Scientist: What kind of surface does the binder cover?

Colleague: A broad patch of helices, strands and loops on a bacterial AraC family transcriptional regulator, where aromatic and aliphatic side chains lie among several acidic ones. The structures and binding outcomes we discuss all come from a model's predictions, not from measurements.

Scientist: Here is the target sequence: MSAQQRRHSVDVITQEESMLDAKEIISTRAKPSAVIRMTIAREMMPELFGPALEEIFDQLRTQGVISSGPAYAYHLRMDPEVFDFEAGVTVASPVTPAGRVEAGELPAHSQVARATYTGPYEGLGPAWGEFDGWVKEEGHTPEESLWEVYISGPESSTDPSTWRTDLYRPLKDS

And the starting binder, a 73-residue miniprotein: MLFFLDDDDEKKLELAILMAIIAIFATYNGYFEKYYRDNGGDDDDDEEAKEISAEMQEEMKKLRKRVLEILEE

Predicted starting complex, target first:
Amino acid sequence: MSAQQRRHSVDVITQEESMLDAKEIISTRAKPSAVIRMTIAREMMPELFGPALEEIFDQLRTQGVISSGPAYAYHLRMDPEVFDFEAGVTVASPVTPAGRVEAGELPAHSQVARATYTGPYEGLGPAWGEFDGWVKEEGHTPEESLWEVYISGPESSTDPSTWRTDLYRPLKDS
Amino acid sequence: MLFFLDDDDEKKLELAILMAIIAIFATYNGYFEKYYRDNGGDDDDDEEAKEISAEMQEEMKKLRKRVLEILEE
């Protein structure tokens, strides 16, 4: 057995290890959300994002609107210098617009690739790389947008290996 | 089910906010590290990518430290 055998010895597995579970292509319906749309310079993210999420949750509390799902970040496009996205929380009933918070939605898509990443957030970059690779293998072309839904994190468990993030990539029609 | 999560609700909100920020930086850092590598062809592009990555990594480190502090409270 050669040096290549150390990889195959680890491979008590019969297929390649993947960072992702539940890879599939689905349709999604619009979900009412409380949103703040932001187009901010990259260096401003640390100062501006937290207050935006706090503003959303403050409005949900003030208005008595019940969240119906986890927070998400919907990126309209990926740009190296600009974060161009909506911060959002799905809701059981529409908010009344106040301040920066709007009664928006997590948009509907007729064709979306989705997968679940379980693990610490440092692995999200590599997970997206694997995910985009899978999308191409399936013969699809992604749109510019993508979104993440933060299913569970440190608020639910102190063990990062249990944290879950759902990844979504809208697809162009074939 | 229990109705009251007093101090835990405030901690959960702060943790959710911090982790969303960390997750966004991690996604951008990984996405654009690959983008600059694939599209960069000279040393100026590589140096810019290193500076961007280093800035994001330092910010993520501060946020992670805050998360750990909250979890120990």
């Amino acid at each position: 057995m050669s040096a290549q055998q150390r990889r195959h010895s680890v491979d008590v597995i019969t297929q390649e290890e993947s960072m992702l579970d539940a890879k599939e292509i689905i349709s999604t319906r619009a979900k009412p959300s409380a949103v703040i749309r932001m187009t901010i310079a990259r260096e401003m993210m640390p100062e501006l994002f937290g207050p935006a999420l706090e503003e959303i949750f403050d409005q949900l509390r003030t208005q008595g609107v019940i969240s119906s799902g986890p927070a998400y970040a919907y990126h309209l496009r990926m740009d190296p210098e600009v974060f161009d996205f909506e911060a959002g929380v799905t809701v059981a009933s529409p908010v009344t617009p106040a301040g920066r918070v709007e009664a928006g939605e997590l948009p509907a898509h007729s064709q979306v690739a989705r997968a679940t990443y379980t693990g610490p957030y440092e692995g999200l970059g590599p997970a997206w790389g694997e995910f985009d690779g899978w999308v191409k293998e399936e013969g699809h072309t992604p749109e510019e947008s993508l979104w993440e839904v933060y299913i569970s994190g440190p608020e639910s468990s102190t063990d990062p290996s249990t944290w879950r993030t759902d990844l979504y990539r809208p697809l162009k029609d074939s | 089910m229990l109705f009251f999560l007093d101090d835990d609700d405030e901690k959960k909100l702060e943790l959710a906010i911090l982790m969303a920020i960390i997750a966004i930086f991690a996604t951008y850092n990984g996405y654009f590290e690959k983008y600059y590598r694939d599209n960069g062809g000279d040393d100026d592009d590589d140096e810019e990518a290193k500076e961007i990555s280093a800035e994001m990594q330092e910010e993520m480190k501060k946020l992670r430290k805050r998360v750990l502090e909250i979890l120990e409270e």

How do they fit together?

Colleague: The binder's first helix makes most of the contacts, lying against target residues such as Met45, Phe49, Tyr121 and Tyr150. Its second helix reaches the target's Arg42 and Glu122. We compare each mutant with the parent sequence, meaning the best design so far.

Scientist: The first mutant carries M1S and A16F. Beneficial, detrimental or neutral?

Colleague: Beneficial, by prediction, so it becomes the parent sequence. In the binder's first helix, Ala16 only grazes the target's Glu155, whereas Phe16 rests against Leu53, Ala71 and Tyr150. The ring probably fills hydrophobic space that a methyl group cannot reach. Binder position 1 has no lasting contact either way, making Phe16 the likelier cause, though the edits are not separated.

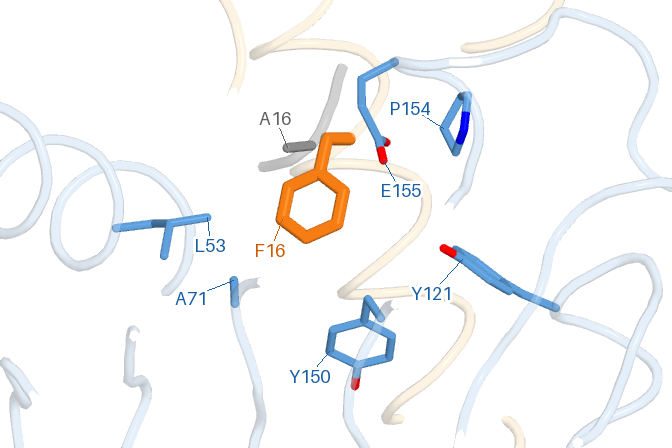
A16F near target Leu53, Ala71 and Tyr150, with the old side chain gray, the new one orange and target residues blue. Each close-up shows one of several predicted models, with close polar atoms joined by dashes; only those that persist from model to model count as bonds in the text.

Scientist: True or false: E14Q, M19E and L71Y together would favor binding.

Colleague: True in the model, and all three carry forward. Binder Glu19 keeps the contacts methionine had with target Tyr121, Pro154 and Trp163, but brings a negative charge near Glu122, so it hardly explains a gain. Tyr71, in the binder's second helix, meets target Thr158 where leucine had no stable contact, and binder Phe16 now reaches Pro154. Binder position 14 stays off the interface. No single edit can take the credit.

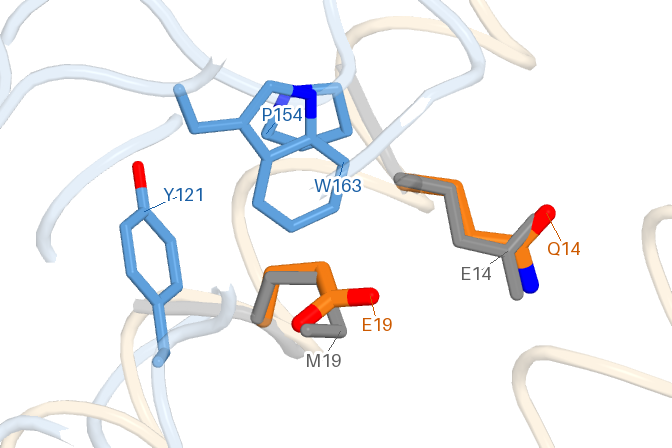
M19E and E14Q, shown with target Tyr121, Pro154 and Trp163.

Scientist: What do I21L and A26S do to the strength of the complex?

Colleague: They are predicted to strengthen it, and both join the parent sequence. Binder Leu21 touches the same target residues as isoleucine: Met45, Pro46 and Phe49. Binder Ser26 stays against target Glu122, as alanine does, but adds hydrogen bonds to the backbone of Tyr121, Glu122 and Gly125. A small hydroxyl plausibly suits those exposed backbone groups, although Leu21 may contribute too.

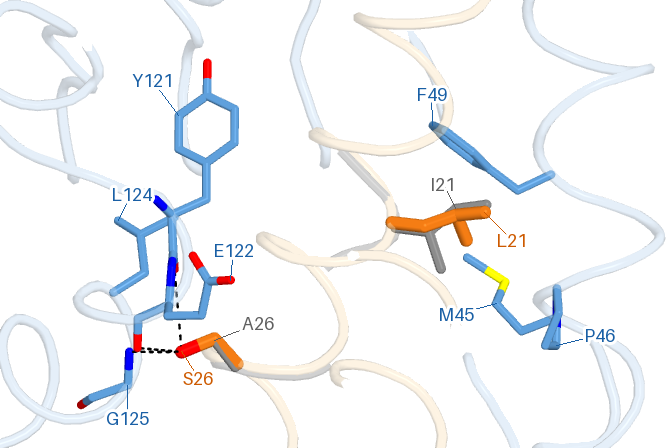
A26S and I21L, shown with target Met45, Pro46, Phe49, Tyr121, Glu122 and Gly125.

Scientist: How would you label F25Y with E48K?

Colleague: Neutral in the prediction, so the parent sequence stays. Binder Lys48 turns a like-charge encounter with target Glu81 into a salt bridge. Binder Tyr25 keeps the ring's contacts with target Met45 and Phe83 but loses Pro46, as does binder Leu21. The effects may cancel, or both may be small.

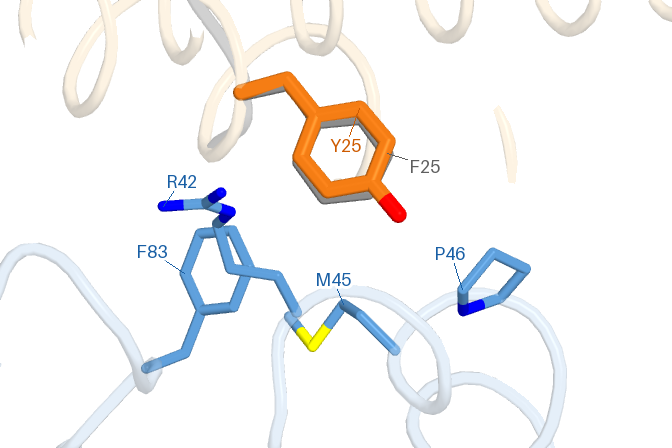
F25Y beside target Met45, Pro46 and Phe83.

Scientist: Would it be true to say that F4D, K11R and D38E favor binding?

Colleague: No, predicted binding is essentially unaffected, and they are not kept. In the binder's opening loop, Phe4 lies against target Phe57 and Glu155, with a backbone hydrogen bond to Arg61, while Asp4 merely brushes Ile66. Binder Phe3 moves onto Phe57, which may compensate. Neither Arg11 nor Glu38 of the binder holds a contact.

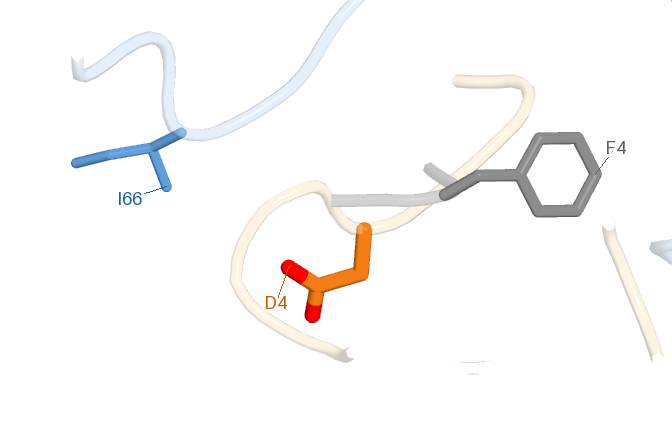
F4D near target Ile66, with the old binder overlaid on the new pose.

Scientist: How does the complex fare with L5V and Y31F?

Colleague: It is predicted to weaken sharply, and the edits are dropped. In the parent sequence, binder Leu5 nestles against target Leu60, Val65, Ile66 and Ser67, and binder Tyr31 touches Met78. The model cannot place the mutant reliably, so there are no new contacts to read. Valine may be too short, or the tyrosine hydroxyl may matter.

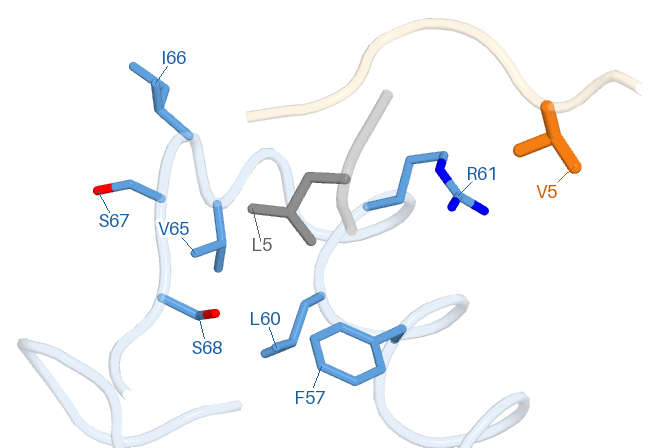
L5V overlaid on the parent's pose, near target Leu60, Val65, Ile66 and Ser67.

Scientist: Which label fits Y28K, E48K and M56F?

Colleague: Strongly detrimental, as computed, so none is kept. Binder Tyr28 normally contacts target Arg42, Asp79 and Phe83 and hydrogen-bonds to the backbone of Asp79 and Pro80. Binder Met56 also leans on Arg42. The mutant has no trustworthy pose. Since E48K is tolerated alongside F25Y, I suspect the loss of the Tyr28 ring or the added bulk at 56.

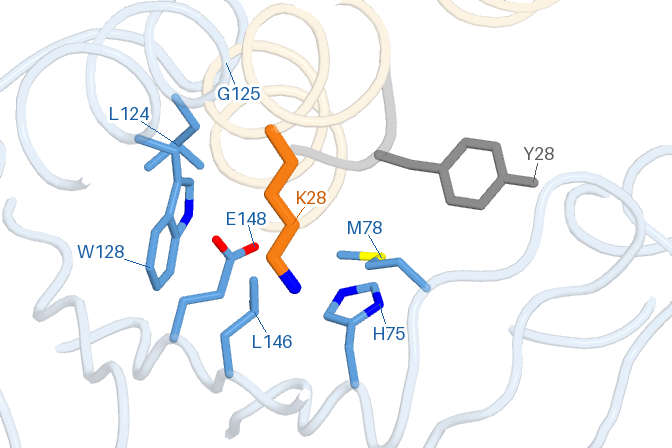
Y28K overlaid on the parent's pose, with target His75, Met78, Trp128 and Glu148.

Scientist: True or false: I17Q, Y31D and D38F would favor binding.

Colleague: False; they are expected to disfavor it heavily, and the parent sequence stands. Binder Ile17 sits against target Phe49, Gly50, Leu53 and Glu54. The mutant adopts a different pose, with Gln17 beside target Tyr121 and Leu124 and hydrogen-bonded to Thr165. Binder Asp31 loses target Met78, and Phe38 finds no partner. Making two hydrophobic contact residues polar may undo the original fit.

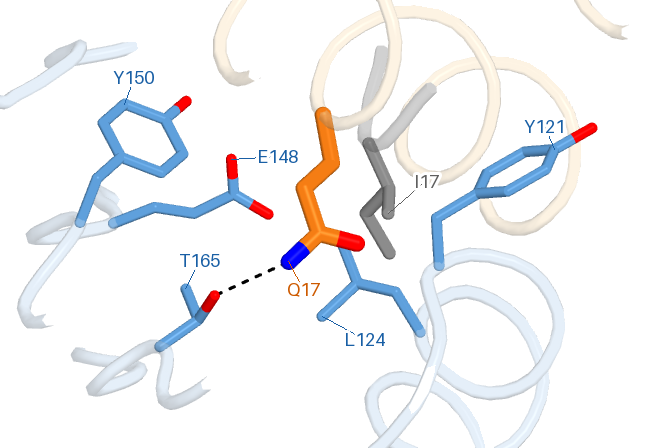
I17Q near target Tyr121, Leu124 and Thr165, with the old binder overlaid on the new pose.

Scientist: What do D6S and D38E do to the complex?

Colleague: Nothing notable to its predicted strength, so they are left behind. The longer binder Glu38 forms a salt bridge with target Lys136, which aspartate only skims. Binder Ser6 gives up a faint contact with target Arg61, and binder Leu2 leaves Phe57 and Glu155. A peripheral salt bridge may be worth little, since water competes for both charges.

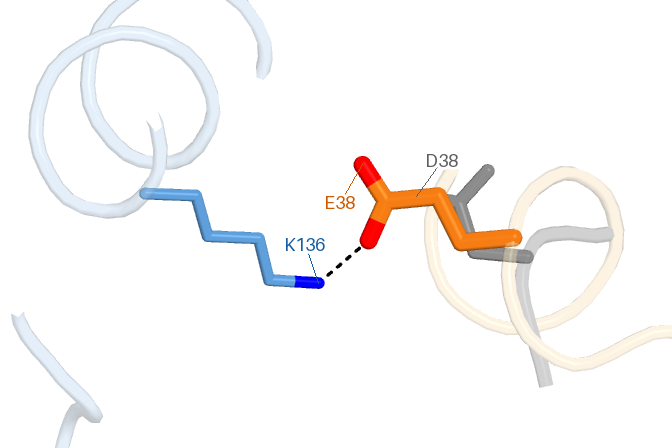
D38E beside target Lys136.

Scientist: Beneficial, detrimental or neutral for A23F with Y71R?

Colleague: Detrimental by a large predicted margin, and both are discarded. Binder Ala23 is tucked against target Tyr121 and Tyr150, whereas binder Tyr71 by now only grazes Pro154 and Thr158. No dependable pose emerges for the mutant. My inference is that a phenyl ring has no room at 23, though Arg71 cannot be excluded.

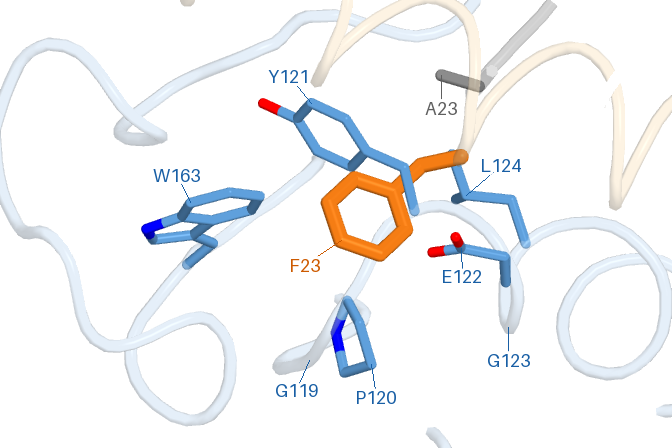
A23F overlaid on the parent's pose, near target Tyr121, Leu124 and Trp163.

Scientist: Is it true that A20G and D44P would favor binding?

Colleague: No, modelled binding is about the same, and the parent sequence is unchanged. Binder Gly20 loses most of alanine's contact with target Phe49. Binder Phe16 shifts from target Ala71, Tyr150 and Pro154 toward Phe57, perhaps trading one hydrophobic surface for another. Binder position 44 stays clear of the target with either residue.

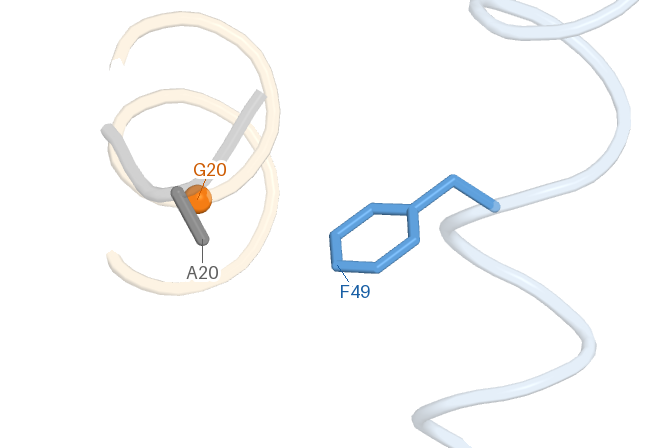
A20G beside target Phe49.

Scientist: What effect do K12Q and F25Y have on the strength of the complex?

Colleague: Little is predicted, so neither is adopted. Binder position 12 only skims target Glu155 as lysine or glutamine, which suggests its charge counts for little. Binder Tyr25 again holds target Met45 and Phe83 while losing Pro46, so its hydroxyl seems to add nothing useful.

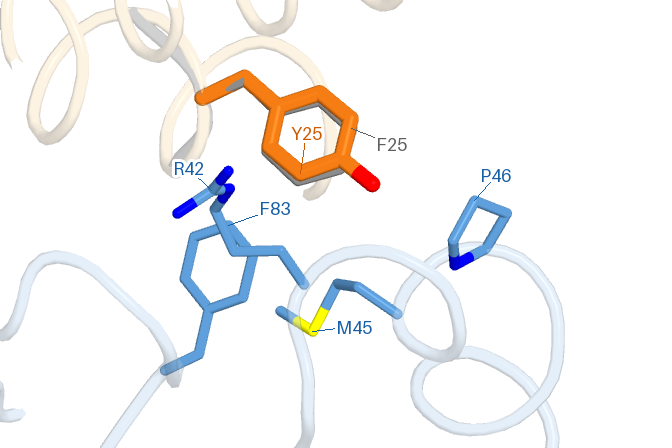
F25Y, shown with target Arg42, Met45, Pro46 and Phe83.

Scientist: And your label for A20G combined with F25Y?

Colleague: Neutral, according to the model, and we keep the parent sequence. Binder Gly20 again loosens from target Phe49, and Tyr25 from Pro46. Binder Ile24 picks up target His75 and Phe85, while Phe16 again turns toward Phe57. Neighboring side chains appear able to absorb these small changes.

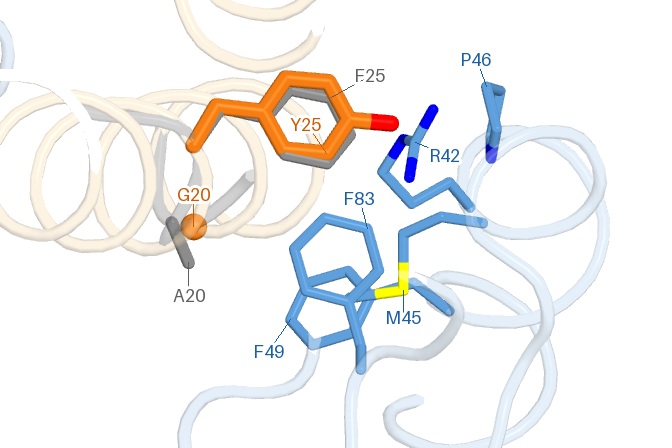
F25Y and A20G, shown with target Met45, Pro46, Phe49 and Phe83.

Scientist: True or false: S1P and E59M would favor binding.

Colleague: False; computed binding hardly moves, and they are not retained. Binder Pro1, like serine, just brushes target Ser68. Binder Met59 settles on target Pro46, which glutamate scarcely reaches, and binder Leu2 exchanges Glu155 for Ile66, Ser67 and Ser68. The contacts don't show why this brings no gain.

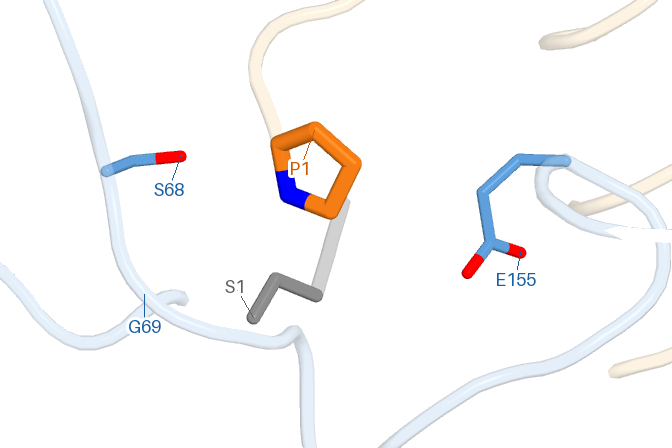
S1P near target Ser68 and Gly69, with the old binder overlaid on the new pose.

Scientist: What happens to the complex with F4E and E19M?

Colleague: It becomes much weaker in the prediction, so both are set aside. Binder Glu4 loses the phenylalanine's contacts with target Phe57, Glu155 and Arg61. Binder Met19 touches the same target residues as glutamate, while Phe16 loses Pro154 and Ile17 loses Phe49. An acid at 4 is tolerated in the F4D mutant, where Phe3 steps in. The missing substitute could matter here, or Glu19 could be more useful than its contacts suggest.

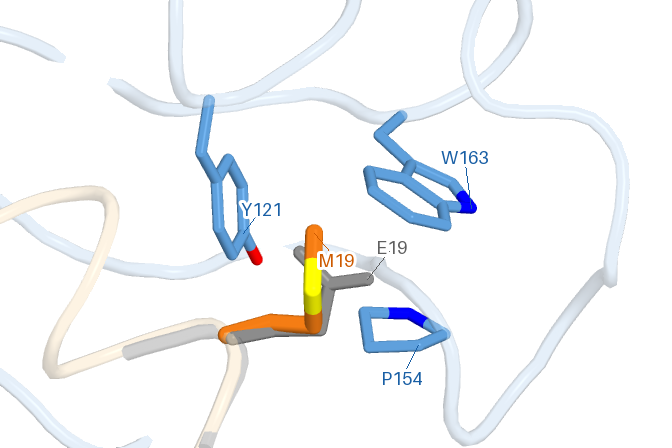
E19M beside target Tyr121, Pro154 and Trp163.

Scientist: How do you label F25I with E55W?

Colleague: Predicted neutral, so the parent sequence remains. Binder Ile25 keeps only a faint contact with target Phe83. Binder Trp55 gives up glutamate's salt bridge to target Arg42 but spreads across Arg42, Glu43 and Pro46. Its broad ring may offset the packing lost at 25.

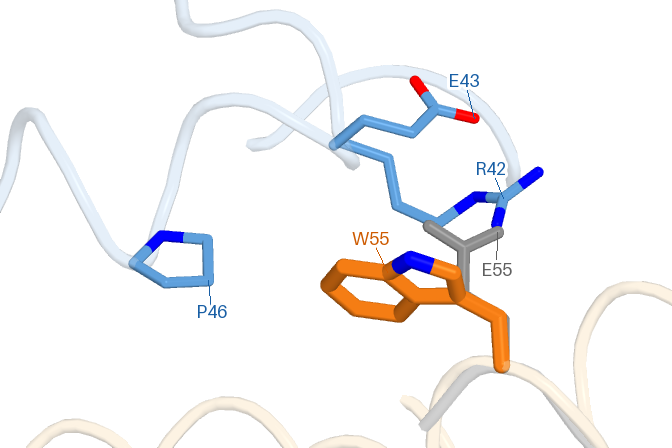
E55W beside target Arg42, Glu43 and Pro46.

Scientist: Which design comes out best overall?

Colleague: The one carrying M1S, E14Q, A16F, M19E, I21L, A26S and L71Y. It is predicted to bind far better than the start, with a confidently modelled interface.

Its sequence is: SLFFLDDDDEKKLQLFILEALIAIFSTYNGYFEKYYRDNGGDDDDDEEAKEISAEMQEEMKKLRKRVLEIYEE

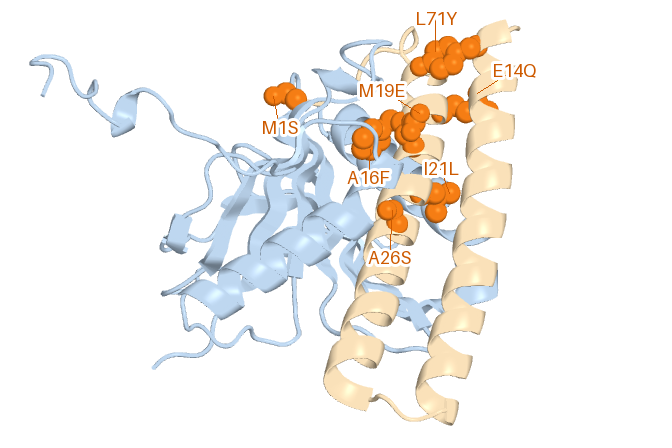
The whole final complex, with the target pale blue, the binder pale orange and side chains that differ from the start as orange spheres.

Scientist: So what does this target want from a binder?

Colleague: The predictions favor a first helix with a hydrophobic face: an aromatic ring at binder position 16 for target Leu53 and Tyr150, and aliphatic side chains at 17, 21 and 24 around Phe49. They favor a small residue at 23 against target Tyr121 and Tyr150, with Ser26 bonding to the target backbone and Thr27 to Trp128 and Glu148. Binder Leu5, Tyr28 and Tyr31 look worth preserving, as does Glu19, though its role is unexplained.

Binder positions 20 and 25 tolerate some change, and new salt bridges at the rim bring no predicted gain. Because the edits come in groups, the warnings are inferences: avoid bulk at 23, polar replacements at 17, a shorter side chain at 5, and loss of the tyrosines at 28 and 31.